Editing a minibinder against UPF0260 protein PA1299

The binder covered a surface of UPF0260 protein PA1299 made up of an acidic strand and loop, the neighboring C-terminal segment, and loops bearing arginines. All structures and outcomes here came from prediction, and real binding may differ.

Target sequence: MAAKVEPFWKRKTLAQLDQDEWESLCDGCGLCCLQKLEDEDDGSVYYTRIACKLLDLQSCRCTNYAERIRFVPDCIQLTPAQADEFQWLPPTCGYRLVAEGKDLPLWHHLVCGDPERVHKERISQSGRMLSETQVAEDDWEDYLIFRAG

Starting binder, 89 residues: QVYIVDEFTPENIEDFLYNGPGLPESPRERALMLAGRRLLIKSYKSPDEKEEFLEAVKEYDLDDEEDVEELKAYLREEKKPFRLRRFRR

The two are predicted to dock like this:
Amino acid sequence: MAAKVEPFWKRKTLAQLDQDEWESLCDGCGLCCLQKLEDEDDGSVYYTRIACKLLDLQSCRCTNYAERIRFVPDCIQLTPAQADEFQWLPPTCGYRLVAEGKDLPLWHHLVCGDPERVHKERISQSGRMLSETQVAEDDWEDYLIFRAG
Amino acid sequence: QVYIVDEFTPENIEDFLYNGPGLPESPRERALMLAGRRLLIKSYKSPDEKEEFLEAVKEYDLDDEEDVEELKAYLREEKKPFRLRRFRR
């Protein structure tokens, strides 16, 4: 019994996480910054490889995180209170996985210690994205990569 | 990465969509991307249609330019109304 301590995301509810623990759940994949399309009939959410104009396409990091809402007013802002709505997030997202009571993947930096593994394992779309400034919105549906749902 | 017709499985198509080139550079890659888009949507709405679609696509030789053009025309003929709109969260 005393030989093993459960990791914090298995021991605590989302509401019990402090800010550092909450932020550490992000795997750095950048997938949530990809443009998404919704099926008008059943609400299914499909991800494209078309990226937010602020996203660095190699590092998968926002180039202006501090002021992102000013330039992208509908940018994602996740809180623990929204956990019952996380089904639109990527299936690999740490926030979605923990909200669903699932383990983090072996490539997650909290598990393996390497923040670059998410890119090395090709979980992110690093180097395979197109900026939304380069692709007309009517053409985004040609670039679907997966369904969140 | 090159996909041949007899390996046109859901797993190979999902791998191509997720891991393939961001911008298709050949008619073959463009046909695979369009087929993958159609399969992704079809596999969610009708599993039986998914199997019929896979069997139809396997009839095309993706190394043959005429077959690639015929496949693209076939993909355009499917009139299932897939109405996608920008998701805003």

Each mutant was compared with the best design so far, called the reference. Edits always refer to the binder.

1. Y18R, in helix 1, underperformed in silico. The tyrosine had packed against target I123 and F146 and hydrogen-bonded to the I123 backbone. Arginine lay against target I145 and F146 but let go of I123, a possible reason for the decline.

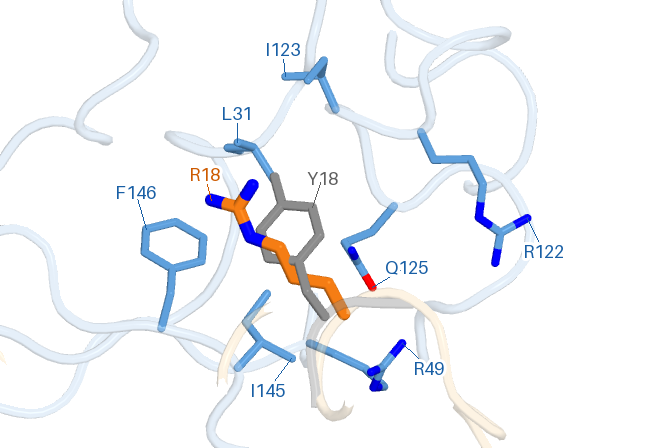
Y18R near target I123, I145 and F146, with the old side chain gray, the new one orange and target residues blue. In every panel, a dashed line is a polar contact in that particular model; the discussion ignores those that don't recur across predictions.

2. Y18R together with L40M, in helix 2, outperformed the reference in silico, and both edits were kept. M40 retained leucine's contacts with target Y46, L144 and F146, adding I145 and a backbone hydrogen bond to R147. R18 now formed a salt bridge with target E121. Since Y18R alone had lost ground, L40M made the difference in this background, perhaps because flexible methionine fitted the hydrophobic patch better.

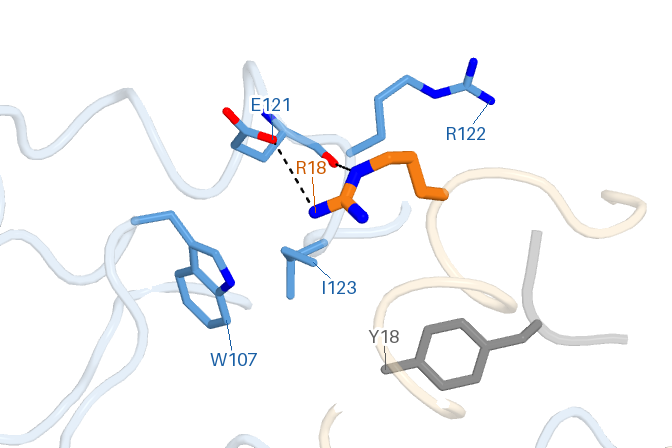
Y18R near target E121 and I123, with the old binder laid onto the new pose.

3. G20M, K45R and R76E were computed to be favorable, and all three were carried forward. The backbone hydrogen bond from loop position 20 moved from target R128 to R49. R45, in helix 2, paired with target D39 and D41, where lysine had held no steady contact, while position 76 in helix 4 gave up its salt bridge to target D142. Arginine suits that acidic pair, but no edit could be credited individually.

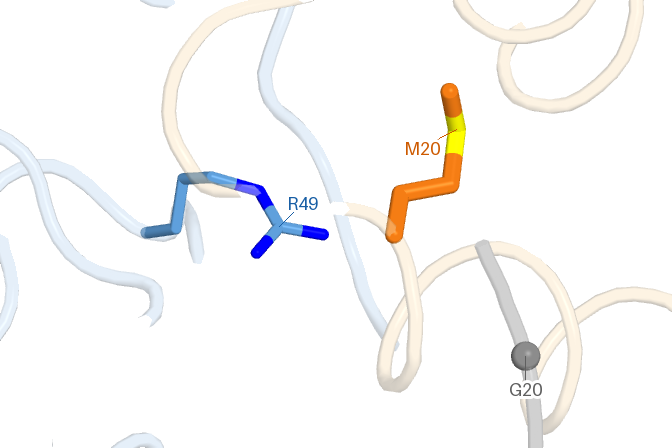
G20M beside target R49, with the old binder laid onto the new pose.

4. R37M, R86L and F87I underperformed badly in silico, and the pose shifted. In helix 2, R37 lost its bonds to target E141 and D142; on the strand, R86 lost its salt bridge to target E137. Isoleucine at 87 no longer reached target W88. Removing positive charges from an acidic surface probably contributed.

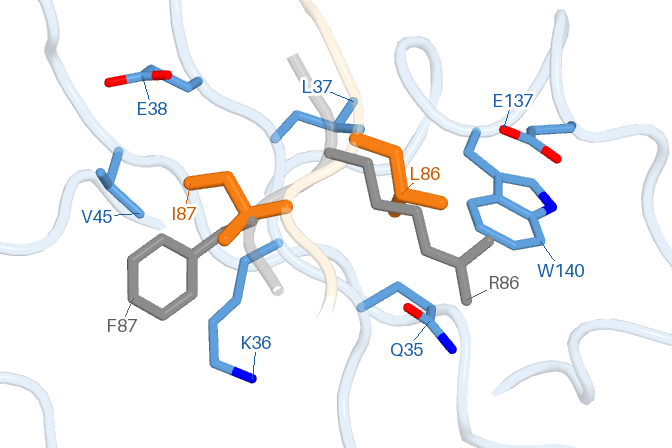
F87I and R86L near target K36, L37, E137 and W140.

5. L23K made no clear difference in silico and was not kept. This loop position exchanged packing against target L130 for a hydrogen bond to the target Q134 backbone, apparently an even trade.

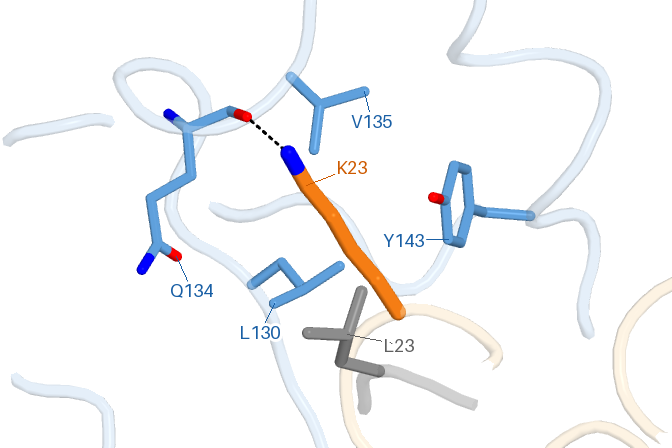
L23K near target L130 and Q134.

6. The mutant with E14D, L84F and F87E was computed to be unfavorable. In helix 1, the shorter aspartate lost glutamate's contacts with target F146 and R147. F84 touched more of the target than leucine had, but E87 lost packing against target L37, E38 and W88. Those losses may have outweighed any gain from the larger residue at 84.

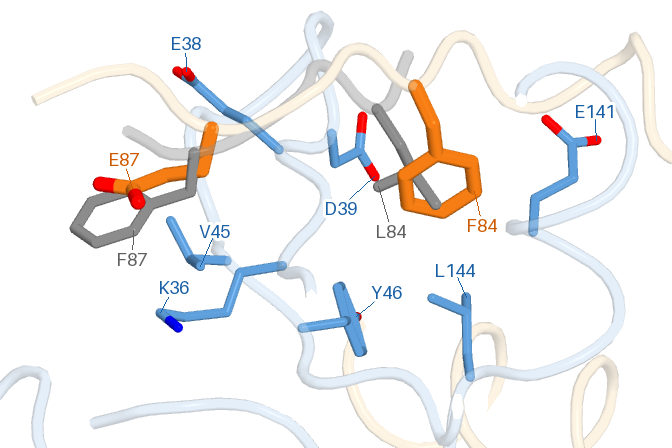
L84F and F87E near target K36, V45, Y46 and L144.

7. G22A with R85V was computed to be strongly unfavorable. Alanine, like the loop glycine, only grazed the target. Valine preserved the strand's backbone pairing with target E38 but lost arginine's salt bridge to it, and helix 1 contacts also rearranged. Either the missing charge or a stiffer loop could have been responsible.

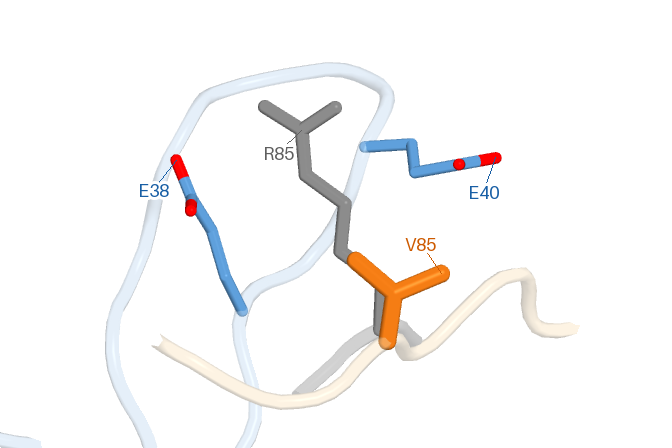
R85V beside target E38 and E40.

8. E14Q alone underperformed by a wide margin in silico. Glutamate had packed against target F146 and hydrogen-bonded to the R147 backbone. Glutamine moved to target W107 and I123, while binder L17 and R18 lost contacts. The two side chains are nearly the same size, so the charge seemed to help position helix 1.

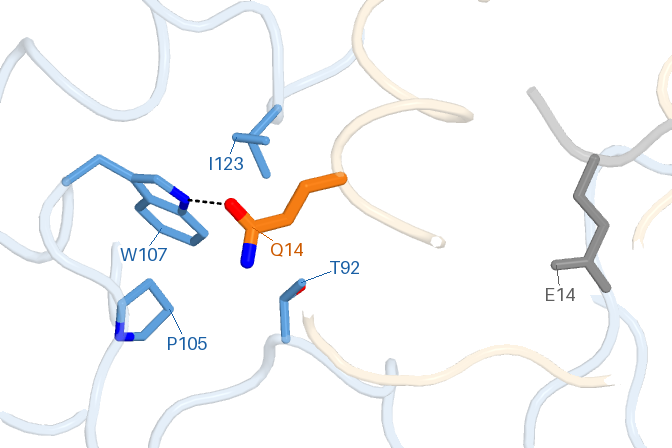
E14Q near target W107 and I123, with the old binder laid onto the new pose.

9. Y44F, R83L and L84E were computed to be highly unfavorable, with a change of pose. Position 44 left target R147, position 83 lost its bonds to target E40 and D41, and position 84 came away from target L37 and D39. Placing glutamate at a packing position among acidic residues plausibly did harm, though it was not tested alone.

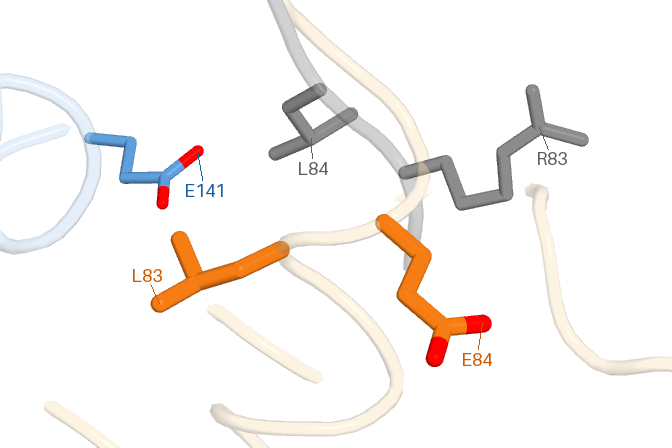
R83L and L84E near target E141, with the old binder laid onto the new pose.

10. In silico, R37Y with F87R greatly underperformed the reference. Tyrosine kept contact with target L144 but lost E141 and D142. R87 gained a salt bridge to target E38 while giving up packing against L37. As in mutant 4, both R37 and F87 had been replaced, so their contributions could not be separated.

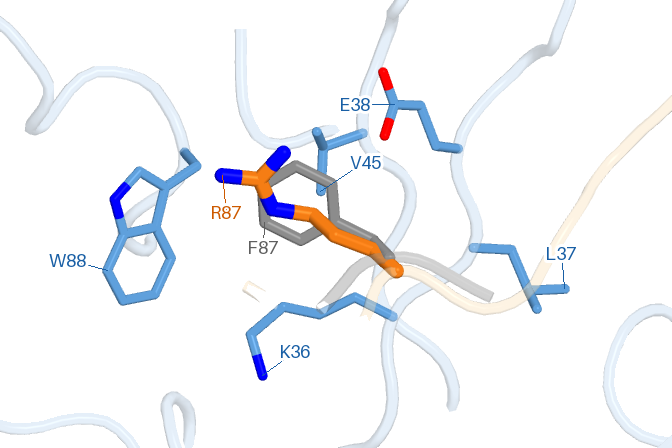
F87R near target K36, E38, V45 and W88.

11. K80A and R83N, in the loop before the strand, were computed to be roughly neutral and were not adopted. Salt bridges from K80 to target E141 and from R83 to target E40 and D41 disappeared, but N83 held the backbone pairing with E40. These charges appeared dispensable, perhaps because water competes well for such partners.

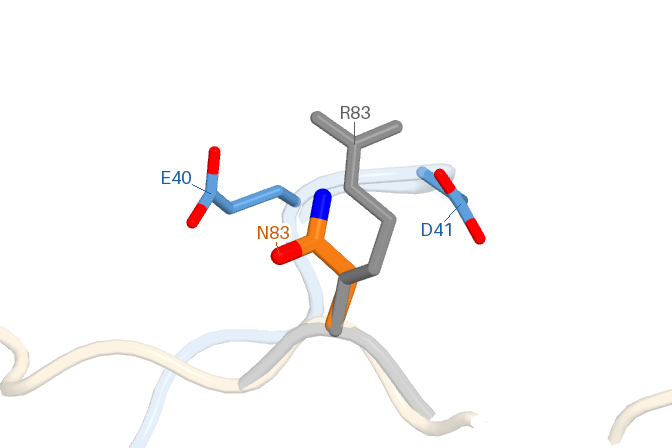
R83N beside target E40 and D41.

12. The combination of R18G, R37W and R45V was computed to be very unfavorable. The pose moved, and none of the new residues engaged the target steadily. The arginines had tied helix 1 to target Q125, R128, I145 and F146, and helix 2 to target D39, D41, E141 and D142, so several anchors went at once.

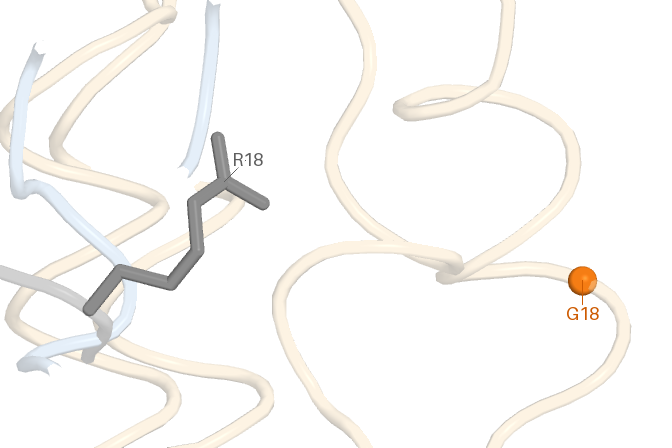
R18G, with the old binder laid onto the new pose and no target residue close enough to draw.

13. F16L, L23P and I41L underperformed severely in silico. Position 16 had no steady target contact before or after, P23 still met target L130, and L41 still met target Y46 and L144. Binder M40 did lose target I145, but the contacts hardly explained so large a drop.

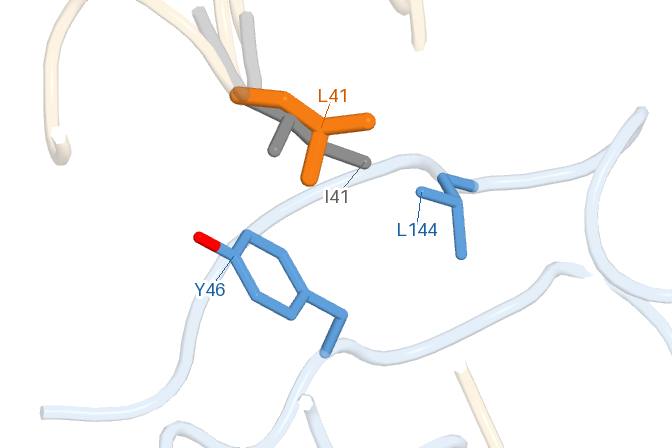
I41L against target Y46 and L144.

14. G22W was computed to be strongly unfavorable. Where glycine had made only glancing contact, tryptophan packed against target R49, R128, L130 and Y143. Meanwhile, binder M33, L34 and M40 lost packing against target Y143, D142 and I145, respectively. Along with mutant 7, this suggested that the loop needed glycine's small size or backbone freedom.

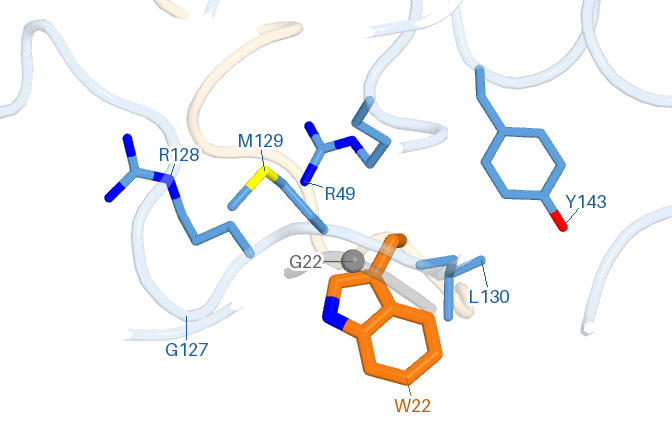
G22W among target R49, R128, L130 and Y143.

15. E14M heavily underperformed in silico. Methionine left target F146 and R147 for T92, P105, W107 and I123, and binder L17 and R18 again lost contacts. The resemblance to E14Q supported the idea that glutamate held helix 1 in place.

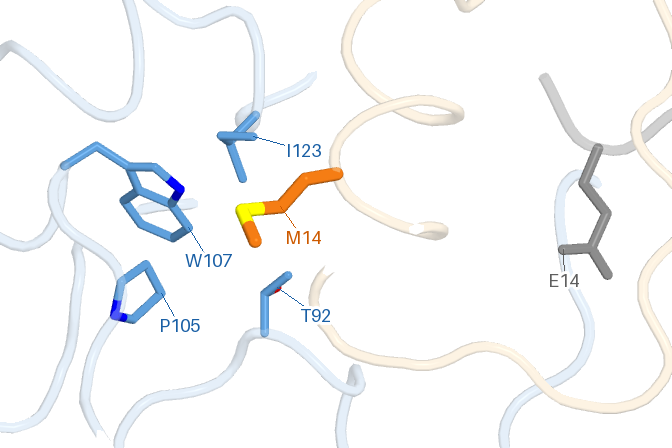
E14M near target T92, P105, W107 and I123, with the old binder laid onto the new pose.

16. Q1G outperformed the reference in silico and replaced it. Neither residue at the N-terminus made steady contact with the target. Binder K80 gained a salt bridge to target D138 and lost packing against E141, but the contacts offered no clear explanation.

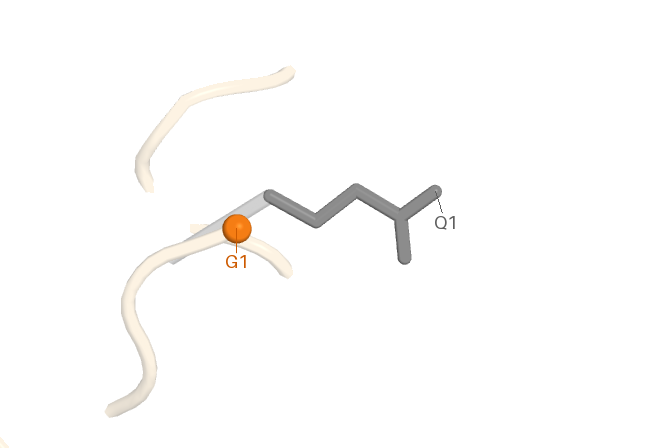
Q1G, with no target residue close enough to draw.

17. L84Q was computed to be unfavorable. Leucine had packed against target L37, D39 and E141, whereas glutamine lay against target W140. Binder R37 also lost a salt bridge to target E141. A polar side chain was probably less suited to covering target L37.

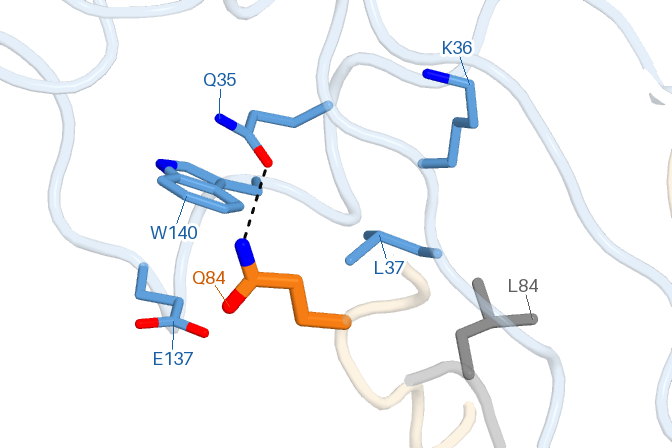
L84Q near target L37 and W140.

18. With L17K, K80L and R83L, the mutant underperformed sharply in silico. K17 kept the backbone hydrogen bond to target R49 but lost leucine's packing against target I145, and both new leucines gave up salt bridges. Because mutant 11 had tolerated losing the charges at 80 and 83, L17K was the likelier cause, although the leucines could have contributed.

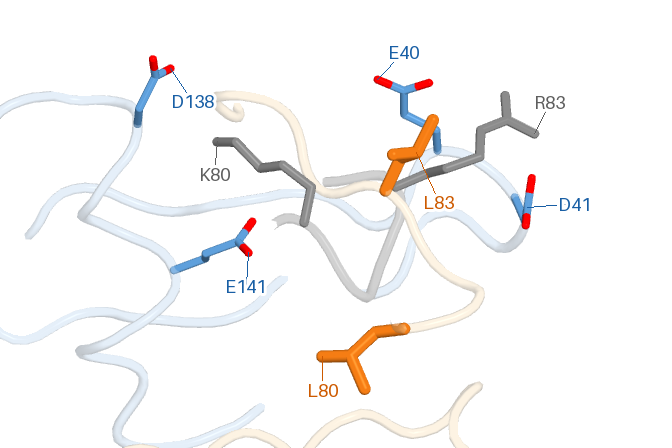
R83L and K80L near target E40, D41, D138 and E141.

The best design was mutant 16, carrying Q1G, Y18R, G20M, L40M, K45R and R76E. It far outperformed the starting binder in silico, and its interface was predicted with confidence.

Final binder: GVYIVDEFTPENIEDFLRNMPGLPESPRERALMLAGRRLMIKSYRSPDEKEEFLEAVKEYDLDDEEDVEELKAYLEEEKKPFRLRRFRR

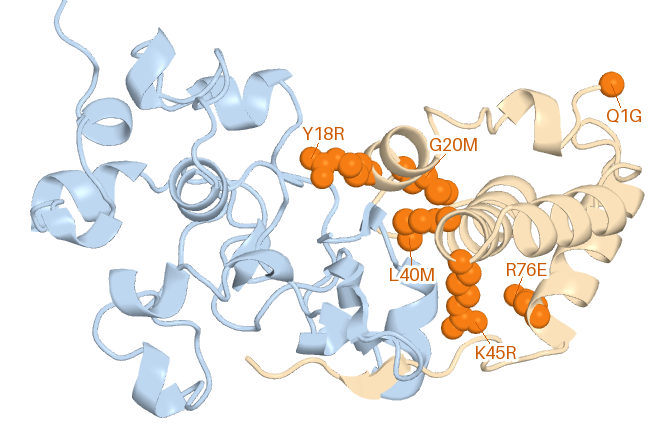
The final complex, with the target pale blue, the binder pale orange and side chains that differ from the start as orange spheres.

For this target, the predictions favor hydrophobic packing bordered by positive charge. Binder L17, M40 and I41 covered the patch formed by target Y46, L144, I145 and F146, with R18 alongside, though that arginine was favored only together with M40. Binder residues 83 to 87 paired with the target backbone at K36, E38 and E40, preferring a hydrophobic side chain at 84 and probably an aromatic one at 87. Arginines at binder positions 37, 45, 85 and 86 met the target's acidic residues and look worth keeping, although they were only tested in combined edits. The charges at 80 and 83 seemed optional.

The clearest single-edit evidence favors glutamate at binder position 14, glycine at 22 and leucine at 84. The predictions argue against neutralizing 14, adding bulk at 22 or making 84 polar, even when the replacement finds new contacts of its own.